Designing a minibinder against an HsdR N-terminal domain protein

The target is the type I restriction enzyme HsdR N-terminal domain-containing protein from Saprospiraceae.

Target sequence: MNGLNIDFNKFIPVLKRNSQQQIFDPIRRKWIHENPEEIVRQVFILYLNQELNYSLARIAVEKQLIYNQMKRRFDLVVYNKSAEPHILIECKAPMVDFGQSTFDQAARYNMILKAPYLCITNGLYTYAAAIRFETQSFDFITALPEYPF

Starting binder: QRLTREDLREMQPFVRDLLAAIRRLLRRMERRGRENGGFTPDERREYQQFKFIFRMISWFLENMDRLFDENPAEYRQQRDFVRRVARRNRRKLQ

Predicted starting complex, target first:
């Protein structure tokens, strides 16, 4: 299983922070209290925007939807030009290990969104997959889709 | 399962020592990279990972008193993480 090579350290200095230990979220336009998971999420947003050139307007943070009569919160959803979910991204704190079962679970939740791509990162490892809906399977990929899409 | 103030007192010097060891490892990697004309792709990935780990454990050191008092579940997750980093990398951190 080959992952994506992302230097998260490149984006740490780019984070907008204040004296109250908060990080600015440019998508939700609010200050969020700093913690390891939030650092990973905000760095990943900067990676998408500054390195991959994804428009911030295409990214939703902590999208809530109802699945099986329960609310599900998705960390990041990237939309295509038709405003359809394109990439579902889960951001975890660095202390959280993940593996194949994590992707299986994300794919099950993706039945709601039907995004063709999944991505999971903890800031140390990043893996992404292309979904094959016809066979309910996925293939790991080494790069996220090129913008624009 | 239950956290004590003794755990916090013991964890602080442990985390400081771990950060010092990671800093020394990063310096060794940097020297080897310069001497060898750069990093291989695997060396670069490992170096970047240890840099990010250093940043995250530094955050824990700066926040561990507050986490212990206000969010003990996150404190335990961070403590387990630093112990795991030390265990998995014992040889490299010597």

All structures and binding effects here are computed, and none is measured.

The first candidate carries F81W, in the binder's third helix, where F81 rests against the target's P94, M95 and L124. What should we expect relative to the starting binder?

Result: Binding is likely improved, and this becomes the parent sequence. W81 keeps P94 and M95 but leaves L124. Its broader ring may cover that nonpolar loop surface better.

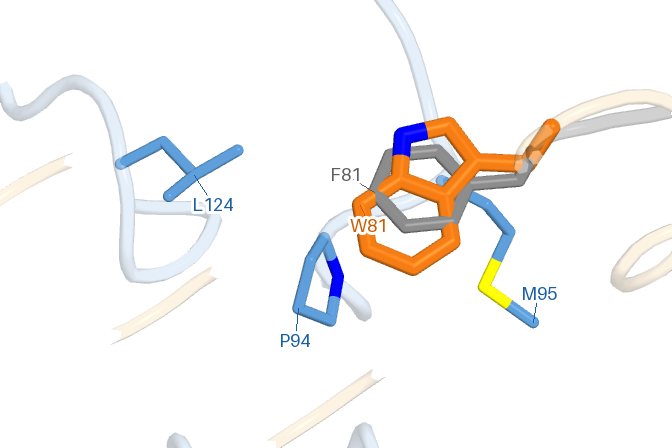
F81W beside target P94, M95 and L124, with the old side chain gray, the new one orange and target residues blue. These views use one predicted model apiece and draw its polar contacts as dashes; only those that persist from model to model count as bonds in the text.

Next comes Q49H/F52L/R55K, in the second helix. Q49 hydrogen-bonds to the target's L124 backbone, R55 touches I12, and F52 nestles among F8, N9, I12, V40, G123 and L124. Do these edits hurt or help?

Result: They are predicted to hurt badly, so the parent stands. H49 lacks the hydrogen bond, K55 still touches I12, and L52 loses N9, I12 and V40. Leucine probably underfills a largely hydrophobic pocket, though the edits share the blame.

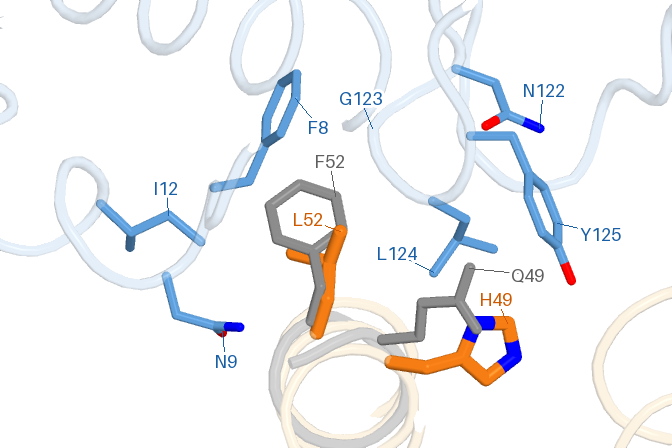
F52L and Q49H near target F8, N9, I12, L124 and Y125.

Consider I53A/R84S/R88Q. I53 leans on the target's L124, R84 hydrogen-bonds to the M95 backbone, and R88 forms a salt bridge with D97. Which binds more tightly, candidate or parent?

Result: Neither; they look equivalent in the prediction, and the parent stays. A53 only grazes L124, and both polar links vanish. Such links may add little when water competes for them.

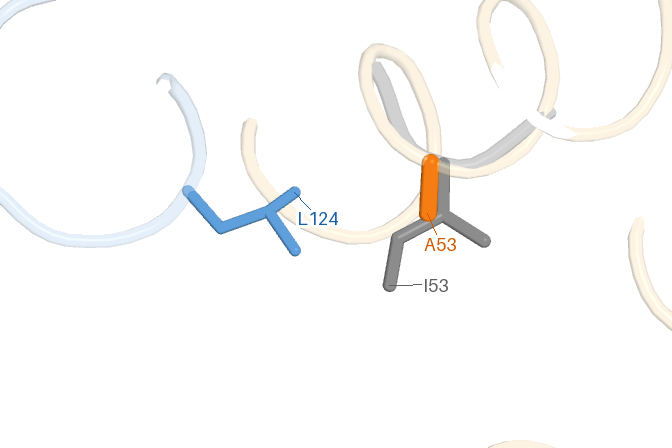
I53A beside target L124.

F52M/W81F/R88D changes the pocket phenylalanine, the tryptophan on the target's P94 and M95, and the arginine paired with D97. Does it improve binding?

Result: No, predicted binding is worse, and the edits are dropped. M52 loses N9, V40 and G123, F81 retains P94 and M95, and D88 has no lasting partner. Undoing F81W plausibly costs something, but so could losing the ring at 52 or placing an acid near D97.

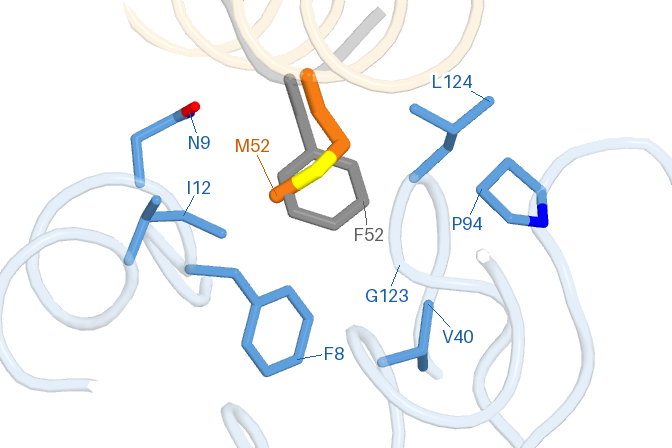
F52M among target F8, N9, I12, V40, G123 and L124.

Now take R45Q/Q48N/N63R, along the second helix. R45 brushes the target's N5, Q48 contacts D7 and makes a backbone hydrogen bond with N9, and N63 hydrogen-bonds to Q21. Is there any benefit?

Result: Yes, a predicted benefit, and all three edits enter the parent sequence. Q45 settles against N5, N48 preserves the old contacts, and R63 adds a salt bridge with E34. Neutral amides may suit the polar stretch from N5 to N9, but no edit can be credited alone.

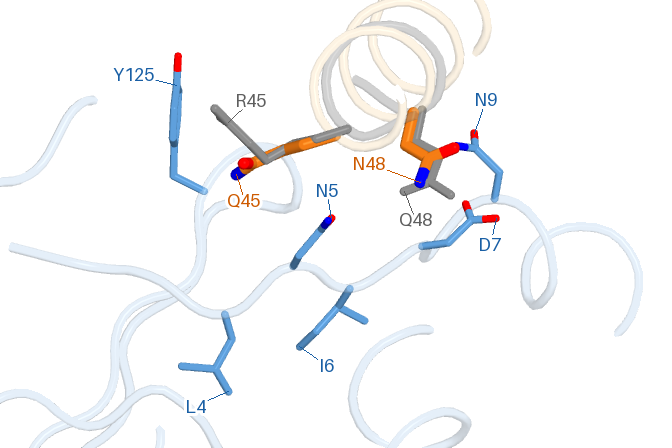
Q48N and R45Q near target N5, D7 and N9.

In the parent, R55 hydrogen-bonds to the target's N9 and touches I12, R66 hydrogen-bonds to Q21, and Q78 lies against M95. In which direction, if any, does R55F/R66Y/Q78L move binding?

Result: Upward: modelled binding improves, and this is the new parent. F55 meets I12 and I39, Y66 rests on Q21, and L78 reaches P36 as well as M95, while R63 now sits near the like-charged R17. Covering more nonpolar surface, or shedding positive charge, could explain the joint gain.

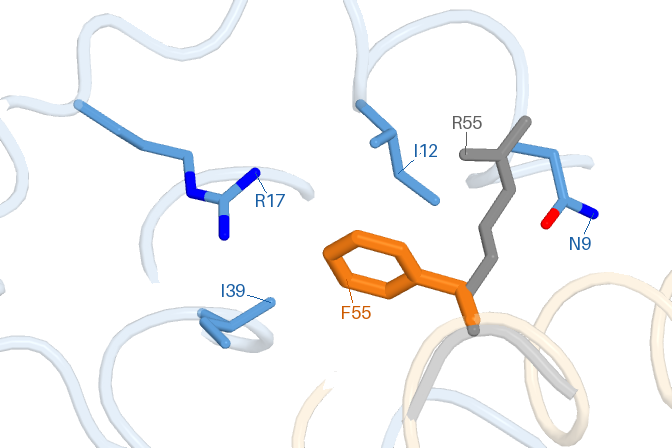
R55F near target N9, I12, R17 and I39.

F55Y/R63K/D69E alters the ring on the target's I12 and I39, the arginine near R17, and an aspartate with no regular partner. What is the expected outcome?

Result: Binding is likely comparable, so the parent is retained. Y55 loses I39, K63 bonds with Q21 and E34 while remaining near R17, and E69 stays unengaged. Nearby, binder K51 gains a salt bridge with D7 and N48 trades N9 for N5. These exchanges may cancel, or each may matter little.

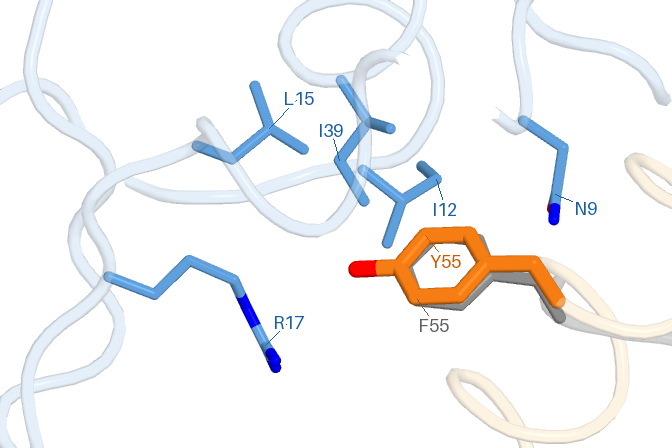
F55Y near target I12, R17 and I39.

In the third helix, E74 only skims the target's N35 and P36. Does E74D hurt or help?

Result: Neither, by prediction, and it is not kept. The shorter D74 holds no lasting contact, and there was probably little to lose.

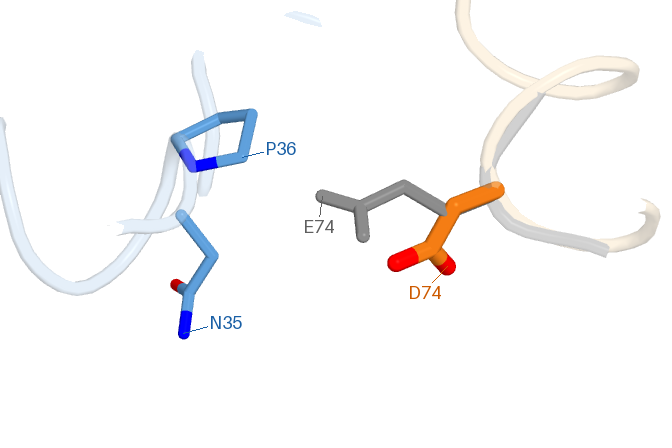
E74D near target N35 and P36.

K51, in the second helix, lies against the target's N9. Which binds more tightly, the K51H candidate or the parent?

Result: They are computed to be about equal, and K51 stays. Histidine also reaches N9, suggesting that this contact needs neither lysine's length nor its full charge.

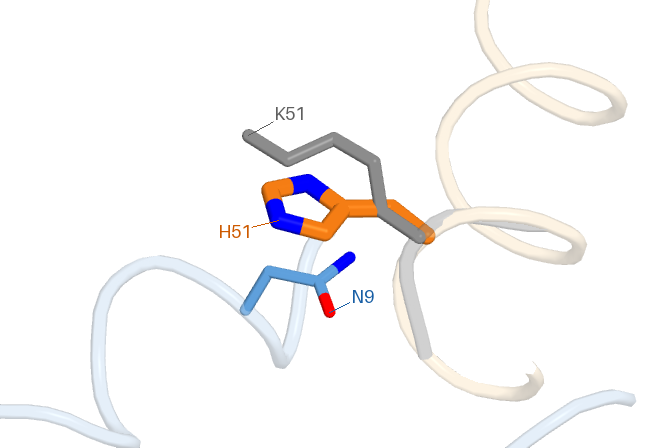
K51H beside target N9.

Q45 sits against the target's N5. Does Q45H improve binding?

Result: No, it is predicted to be roughly neutral and is set aside. H45 gains a hydrogen bond to N5, but binder P41 loses its backbone bond to that residue and F52 loosens from N9. One bond may simply replace another.

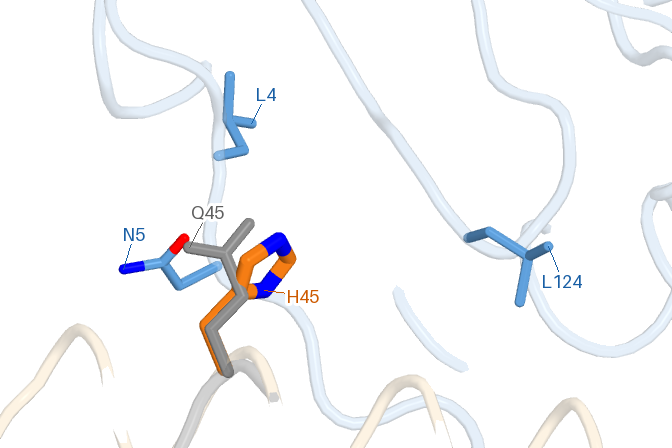
Q45H near target L4, N5 and L124.

R84 hydrogen-bonds to the backbone of the target's M95. Is there any benefit from R84G?

Result: No predicted benefit and no harm, so the parent is unchanged. G84 makes no lasting contact and binder R88 loses its bridge to D97, while binder Q77 picks up M95. As with I53A/R84S/R88Q, these arginine links seem dispensable.

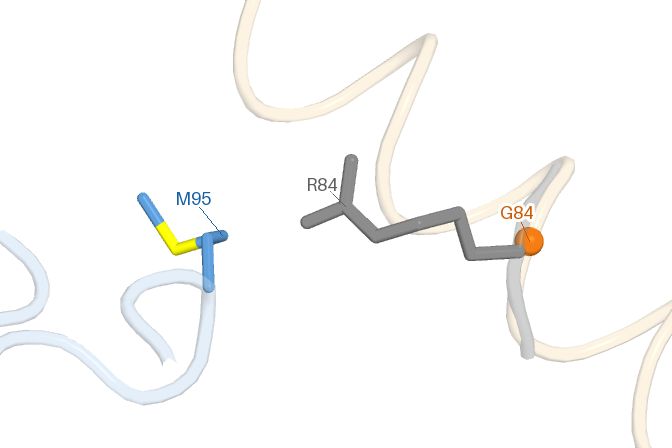
R84G beside target M95.

F52T/W59M/Y66S replaces three aromatic residues of the second helix. F52 fills its pocket, Y66 touches the target's Q21, and W59 hydrogen-bonds to E34 while covering N35, P36 and I39. Which way does binding go, if it moves?

Result: Sharply downward in the prediction, and the parent stands. T52 retains only L124, M59 loses the hydrogen bond along with N35 and P36, and S66 scarcely reaches Q21. Lost nonpolar packing is the likely cause, although we cannot divide the cost among the edits.

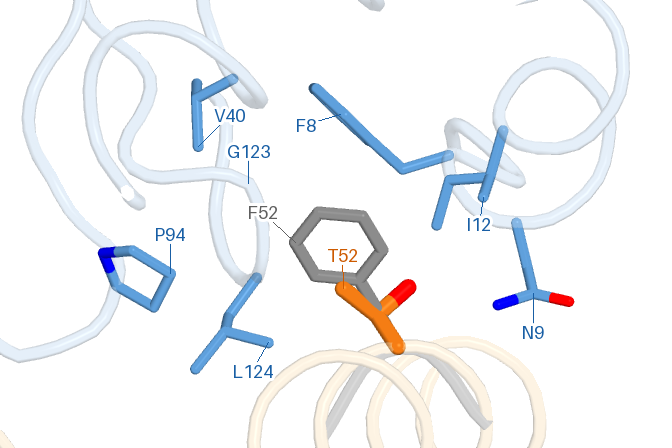
F52T among target F8, N9, I12, V40, G123 and L124.

Q45R/K51R/R63N restores two starting residues and swaps one positive side chain for another. Q45 touches the target's N5, K51 touches N9, and R63 is near R17. What should we expect?

Result: Binding is likely comparable, and the edits are not adopted. R45 still meets N5, R51 adds a salt bridge with D7, and N63 exchanges the nearby like charge for a faint contact with Q21. This hints that Q48N mattered in the earlier gain, though R51 could be masking a loss.

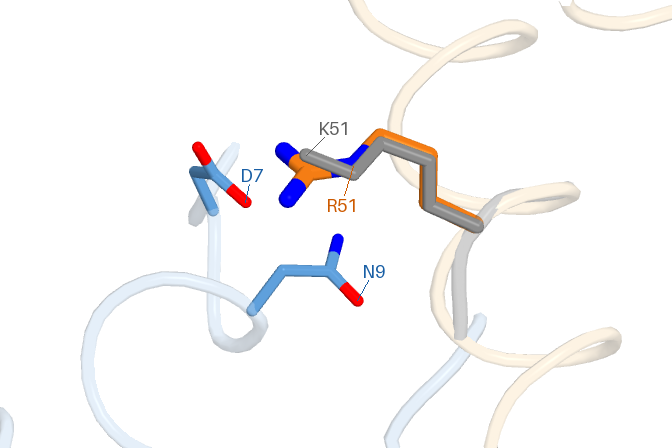
K51R beside target D7 and N9.

W81 covers the target's P94 and M95. Does W81V hurt or help?

Result: It is predicted to hurt, so W81 stays. V81 reaches only M95, and binder L78 loses that methionine even as binder V85 gains it. With both valine and phenylalanine trailing tryptophan, a broad ring appears to suit this patch.

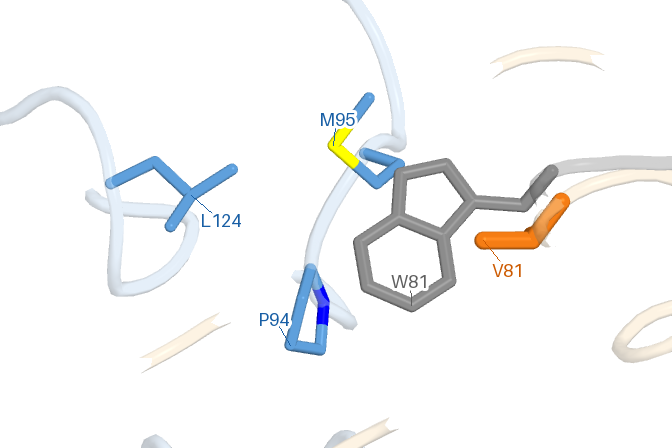
W81V near target P94, M95 and L124.

F55 rests on the target's I12 and I39. Which binds more tightly, the F55N candidate or the parent?

Result: Neither; predicted binding looks equivalent, and F55 remains. N55 gives up both isoleucines for a hydrogen bond to N9, and binder F52 loses I12. A ring at 55 thus seems unnecessary, so the gain from R55F/R66Y/Q78L may owe more to the other edits or to removing arginine.

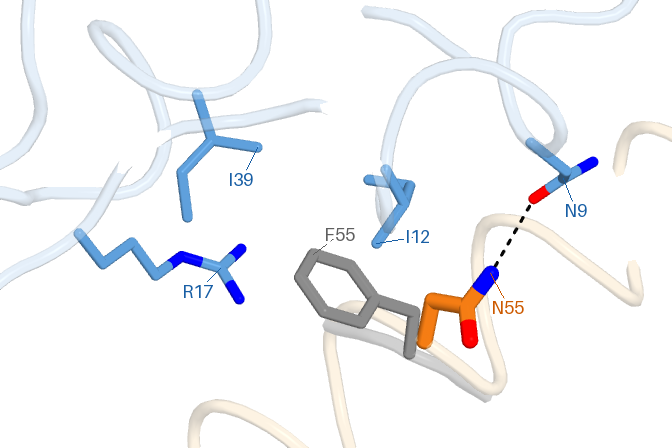
F55N near target N9, I12, R17 and I39.

The best design overall carries R45Q/Q48N/R55F/N63R/R66Y/Q78L/F81W. It is predicted to bind far better than the starting binder, with a confidently modelled interface.

Final binder: QRLTREDLREMQPFVRDLLAAIRRLLRRMERRGRENGGFTPDERQEYNQFKFIFFMISWFLERMDYLFDENPAEYRQLRDWVRRVARRNRRKLQ

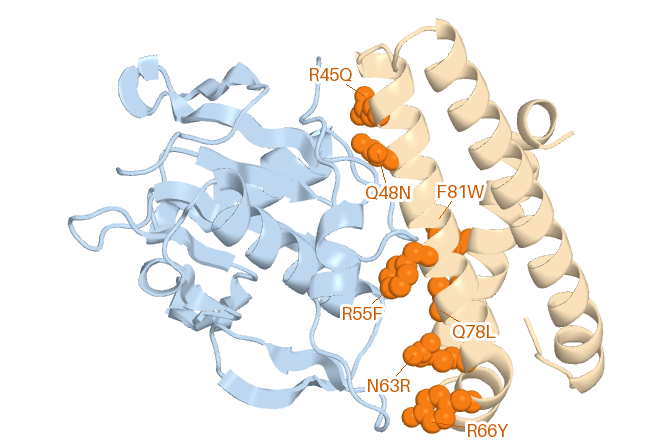
The final complex, with the target pale blue, the binder pale orange and side chains that differ from the start as orange spheres.

What does this target want from a binder? The predictions favor large aromatic side chains on its nonpolar patches. The clearest case is tryptophan at binder position 81, over target P94 and M95. They also favor phenylalanine at 52, in the pocket lined by F8, I12, V40 and L124, and tryptophan at 59, across E34 to I39, although these were only changed alongside other positions. Binder N48, Y66 and L78 belong to favorable combinations, while Q49 and M56 contact the target's L124 and P36 regions without having been tested alone.

The predictions tolerate the substitutions tried at binder positions 45, 51, 55, 63, 74 and 84, and an extra hydrogen bond or salt bridge at the margins does not reliably help. What they argue against is shrinking the side chain at 81 or, with less certainty about each, those at 52 and 59.